The target is a bacterial GrpB family protein.

Target sequence: MPMQVRVVAYDPAWKNDFEAERANIACALQDIVVCLHHIGSTAVPGIFAKPIIDILLVVDDTLRLDDMSSAMEQLGYEVMGEFGIPGRRYFRKDNSAGIRIRHVHAFASGSTNIERHLAFRDYLIAHPMKAQAYGQLKQRLAREHPHDMQAYVDGKDLFVKEHEAKAMYWRAACW

Starting minibinder: MMIFSDFFDIDELLQMSPAGLRRLLERYFDPEDMEYYFDFLIFYRRYRRRFPGSPNGEDIWRMFERRRQ

All structures and outcomes here come from computational predictions of the binding interface, not from measurements.

If F8H and S17A are engineered into this binder, the target is predicted to find it a far looser partner. Binder F8 originally lies against target V153, K156 and V160, while S17 hydrogen-bonds to target Q150. This candidate cannot be placed reliably, so the damage could come from either loop mutation or both.

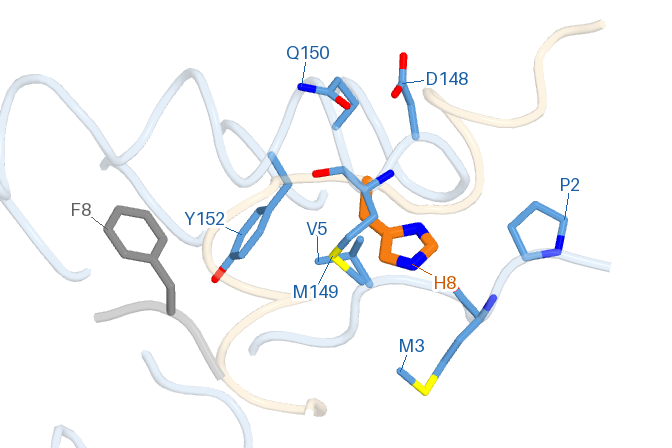
F8H on the earlier pose, with the old side chain gray, the new one orange, and target residues including M3, M149 and Y152 blue. The close-ups each come from a single predicted structure, whose polar contacts are dashed; the text goes by what most predictions agree on, which may be fewer bonds.

With M1F, E12D and Q15N, predicted binding weakens. In helix 1, the shorter D12 keeps the salt bridge to target K50 but loses K156, Y152 and V153, and N15 drops the hydrogen bond to the target's M3 backbone. Reach probably matters here. Binder F1 only grazes target I85.

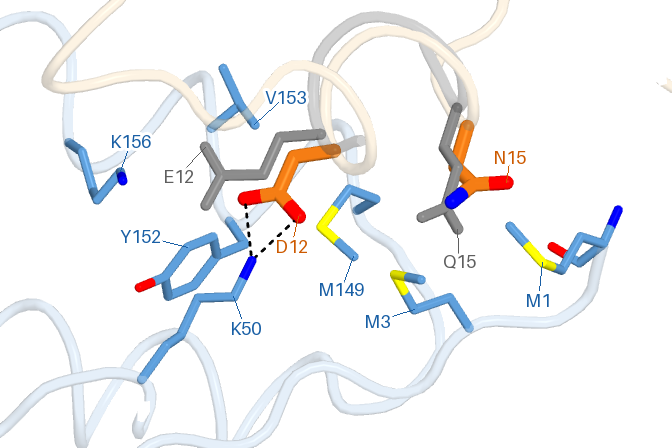
E12D and Q15N beside target M3, K50, M149 and K156.

When S5D and F7Y are introduced into the baseline, still the starting design, modelled binding is essentially unchanged. In the N-terminal loop, D5 gains a salt bridge to target R88 and a hydrogen bond to H117, while Y7 loses contact with target Y134. Gain and loss may cancel, and neither mutation is kept.

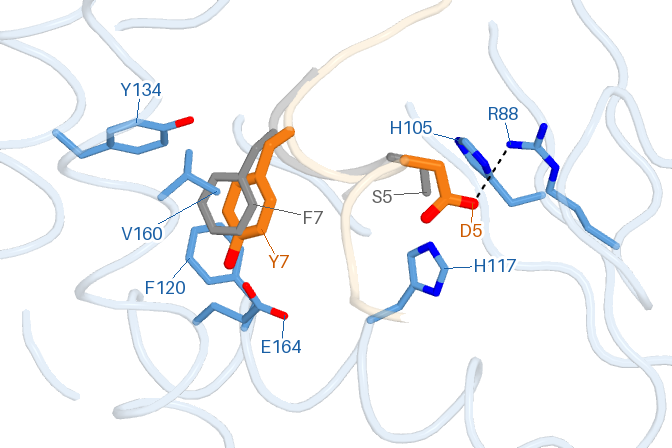
S5D and F7Y among target R88, H117, F120 and Y134.

S17D with L24F is predicted to be strongly unfavorable for binding. The pair replaces the serine that bonds to target Q150 and enlarges a helix 2 residue resting on target D157. Without a dependable pose, the cause stays open.

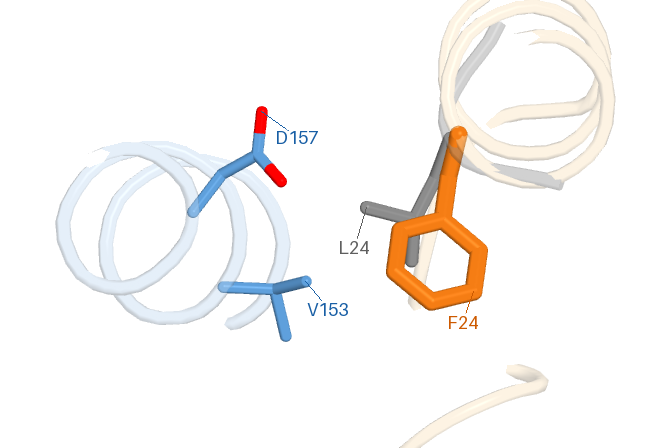
L24F overlaid on the earlier pose, near target V153 and D157.

For M16L with R48D, computed binding is higher, and this candidate becomes the baseline. Loop residue L16 keeps target Q150 and V153 and adds M149. D48 gives up the arginine's salt bridge to target E78, but also removes a positive charge near target R92. Better packing, less repulsion or both could be responsible.

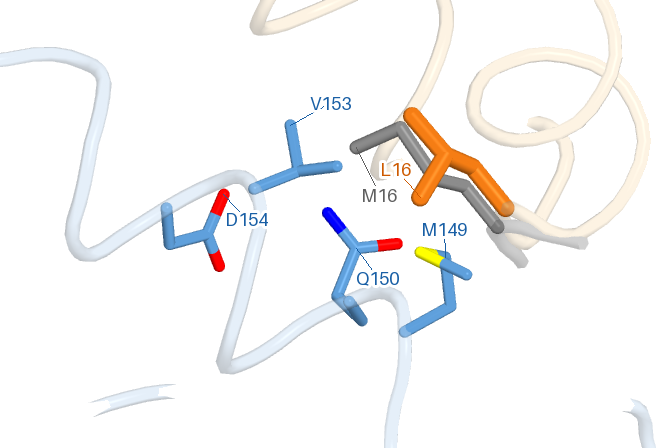
M16L against target M149, Q150 and V153.

Adding D9F and R23L is expected to make the binder a looser partner. F9 trades a salt bridge with target K50 for packing on K50, I52 and D54, and L23 in helix 2 forfeits a salt bridge to target D154. One or both of these charged sites may prefer a complementary charge to hydrophobic bulk.

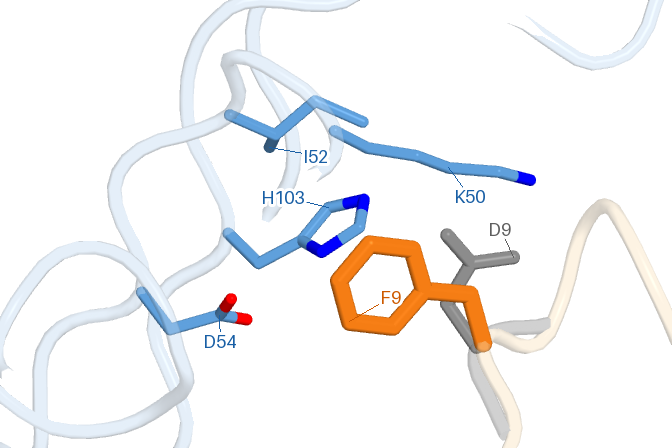
D9F with target K50, I52, D54 and H103.

With Q15N, Y28F and Y37W, binding weakens in the model. Lacking its hydroxyl, residue 28 in helix 2 loses hydrogen bonds to target D157 and the K161 backbone, and touches only V160. N15 also lets go of target M3, and W37 of target I85, so the cost may be shared.

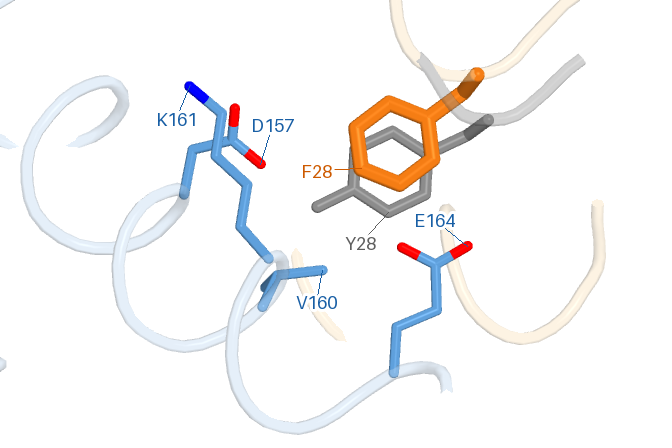
Y28F beside target D157, V160, K161 and E164.

When S17I and Y28H are introduced into the baseline, predicted binding is greatly weakened. The original residues hydrogen-bond to the target, S17 through its backbone to Q150 and Y28 to D157 and K161. The candidate has no trustworthy pose. S17A and S17D share that result, though each also comes alongside another mutation.

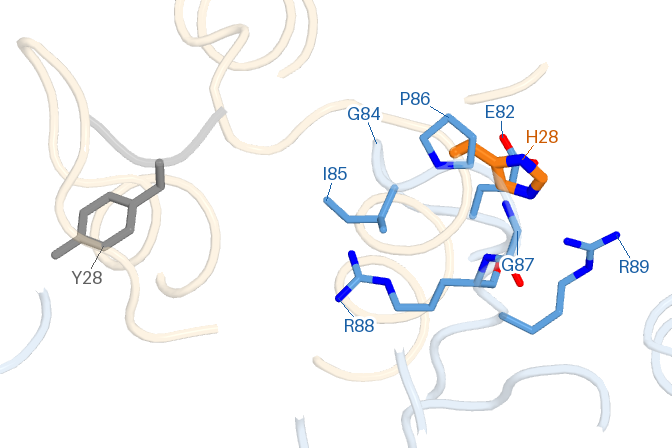
Y28H superimposed on the earlier pose, with target E82, I85 and R88.

L16F with R27S is computed to be unfavorable for binding. F16, although larger than leucine, loses target M149, suggesting that shape counts for more than size. In helix 2, S27 hydrogen-bonds to target K161 but cannot replace the arginine's salt bridge to D157.

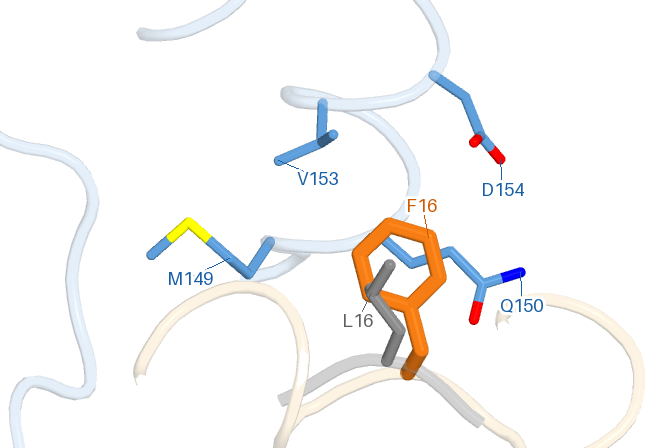
L16F near target M149, Q150 and V153.

For S5F with I10D, predicted binding is higher, and both are carried forward. Where serine only brushes the target, F5 lies against I85, R88, H105, F107 and H117, a patch whose rings and aliphatic surface suit an aromatic. In helix 1, D10 retains packing on target F83 and Y90, adding a hydrogen bond to Y90 and salt bridges to R92 and R100, although binder D11 loses its own bridge to R92. Either mutation could drive the gain.

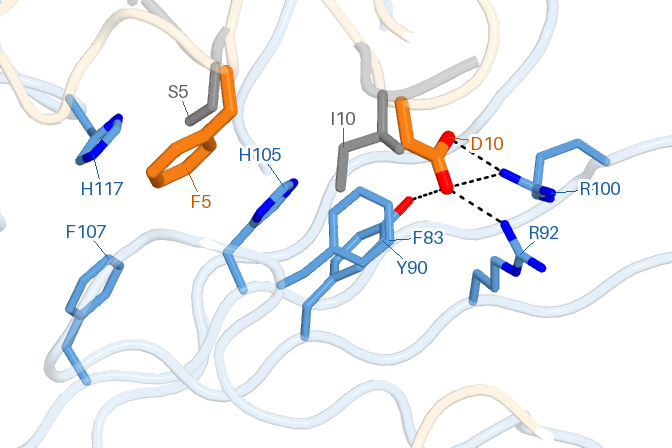
I10D and S5F among target Y90, R92, R100, H105, F107 and H117.

If M2S and W61T are built in, the target is predicted to find an essentially unchanged partner, so the baseline stands. S2 abandons the methionine's contacts with target F107, N113 and H117. In helix 4, T61 exchanges packing on target G81, E82 and R89 for a hydrogen bond to the M80 backbone. Neither large side chain appears essential.

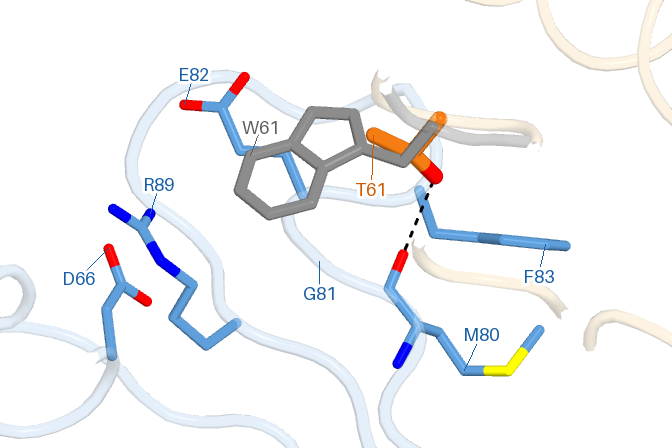
W61T next to target M80, G81, E82 and R89.

With M2S, I3A and E58L, modelled binding holds steady, and none is adopted. A3 largely withdraws from target R116, H117 and E164, while S2 picks up a hydrogen bond to E164. L58 removes a negative charge near target E73 and preserves the backbone pairing with target V79, which needs no side-chain atoms.

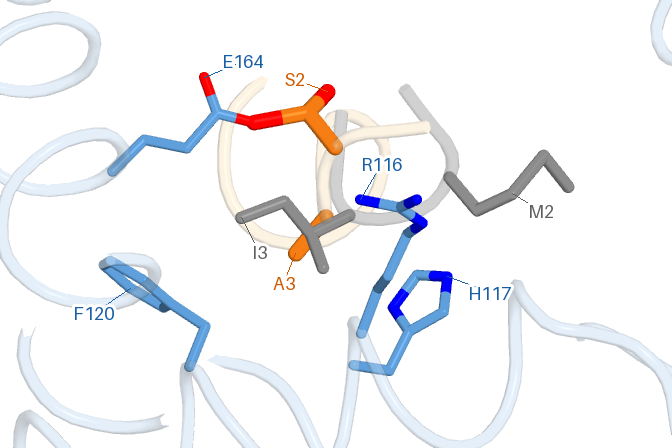
M2S and I3A near target R116, H117 and E164, with the old binder laid onto the new pose.

When F5K, D10N and L16I are introduced into the baseline, predicted binding falls sharply. Lysine puts a positive charge where the ring lies against target R88, asparagine removes the charge that pairs with target R92 and R100, and isoleucine changes the branching beside target M149 and V153. Any of these could hurt, but the complex is too uncertain to show which contacts fail.

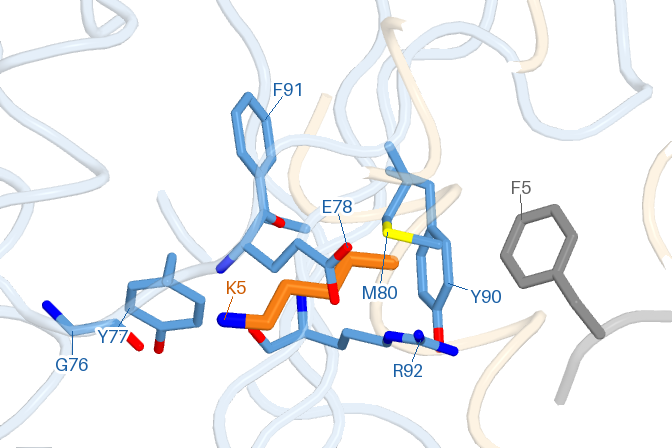
F5K on the earlier pose, with target E78, M80, Y90 and R92.

R27N, Y37N and F40I together are computed to be strongly unfavorable for binding. N27 has a hydrogen bond to target D157 in place of a salt bridge. In helix 3, N37 loses target I85 despite bonding to the G84 backbone, and I40 keeps only target F83. Binder F5 also loses target R88, H105 and F107, so the disturbance may spread to the N-terminal loop.

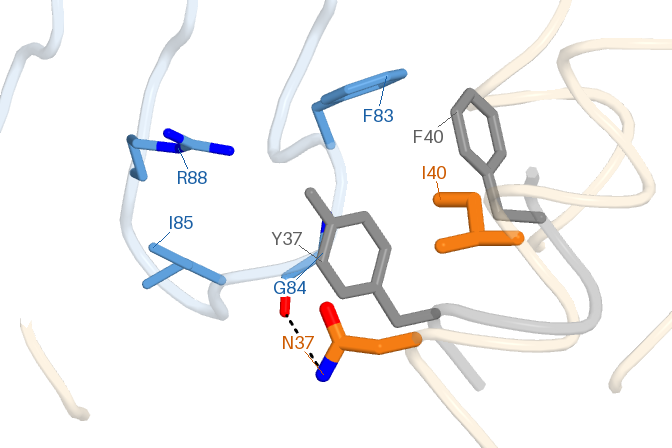
Y37N and F40I beside target F83, G84, I85 and R88.

For Q15K with L24H, modelled binding is steady, and the baseline stays. The longer K15 reaches target M3 as well as M149, while H24 remains on target V153 and swaps packing on D157 for a hydrogen bond. Elsewhere, binder D6 loses its hydrogen bond to target H117, which may offset those contacts. Both positions seem to have some latitude.

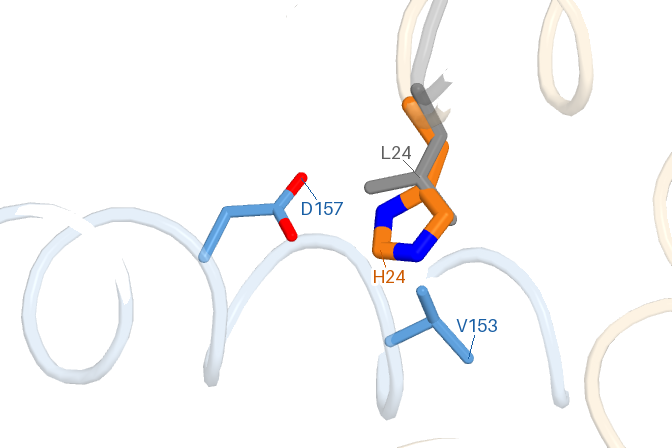
L24H next to target V153 and D157.

If M2S, D33G and E65L are engineered in, the target is predicted to find the binder a tighter partner, and all three are kept. S2 now hydrogen-bonds to target N113 and, through its backbone, to R116, while binder F4 settles against target R116, H117 and F120. In helix 4, L65 removes a negative charge close to target E82. Position 33 in helix 3 has no persistent contact before or after, so contacts explain nothing there. Since the other two candidates carrying M2S show no gain, relief of repulsion or the combination is a likelier cause than serine alone.

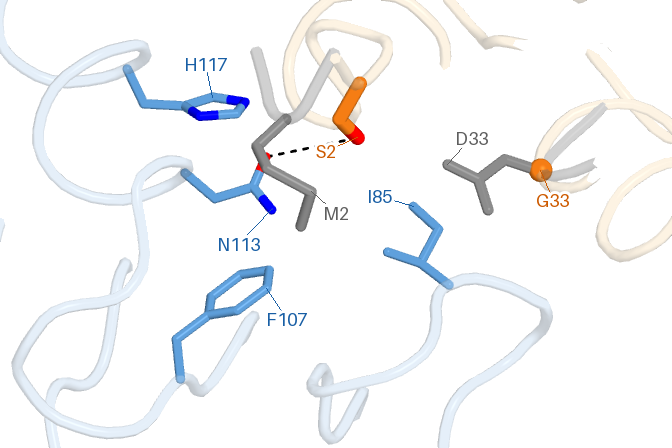
M2S and D33G, shown with target I85, F107, N113 and H117.

With F5M and F40Y, predicted binding holds steady, and neither is retained. M5 keeps target I85, F107 and H117 and gains R88, but loses H105, N113 and the backbone hydrogen bond to H117. Y40 covers target F83 and G84 just as phenylalanine does. A flexible hydrophobic side chain apparently can stand in for the ring at position 5.

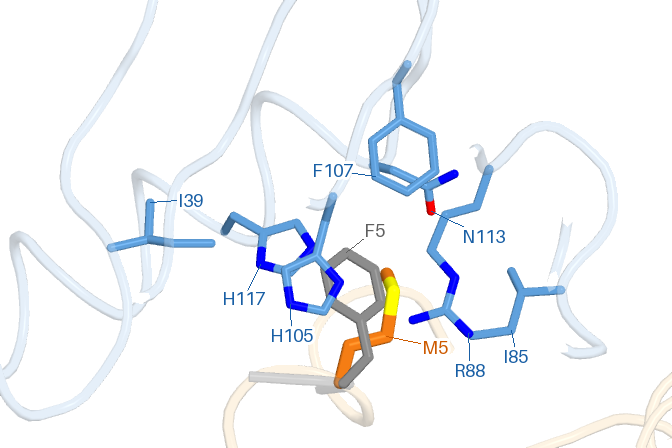
F5M among target I85, R88, F107 and H117.

The best design overall carries M2S, S5F, I10D, M16L, D33G, R48D and E65L. It is predicted to bind far better than the start, with a confidently modelled interface.

Final minibinder: MSIFFDFFDDDELLQLSPAGLRRLLERYFDPEGMEYYFDFLIFYRRYDRRFPGSPNGEDIWRMFLRRRQ

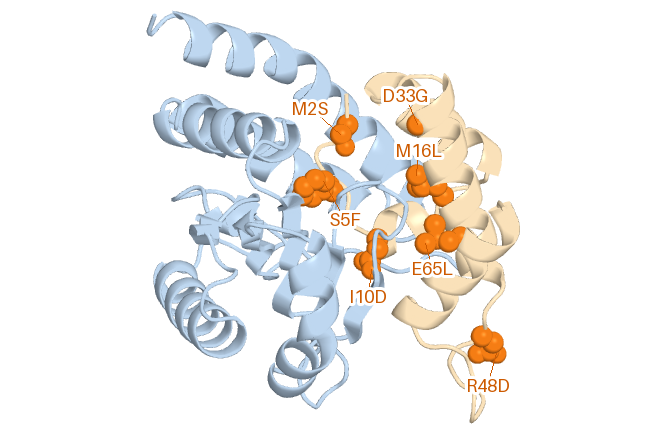
The final complex, with the target pale blue, the binder pale orange, and side chains that differ from the start as orange spheres.

For this target, the predictions favor a binder with a hydrophobic N-terminal loop: F4 and F7 around target F120, F8 against target V153 and V160, and phenylalanine or methionine at position 5 on target I85, F107 and H117. An acidic run follows, with D9 and the long E12 meeting target K50, E12 also reaching K156, and D10 pairing with target R92 and R100. Along the target helix from M149 to K161, the models favor leucine at 16, serine at 17, and arginine at 27 with tyrosine at 28 to engage target D157. Aromatics at 37 and 40 cover the target loop from F83 to I85.

The predictions argue against like charges facing each other, as at binder 48 near target R92 and 65 near target E82. Candidates also fare worse when they replace F8 or S17, remove the charges at 9, 10 or 27, shorten E12, drop the hydroxyl of Y28, or shrink the aromatics at 37 and 40. Positions 3, 58 and 61 look more forgiving. Every candidate combines mutations, so each of these single-position preferences remains an inference.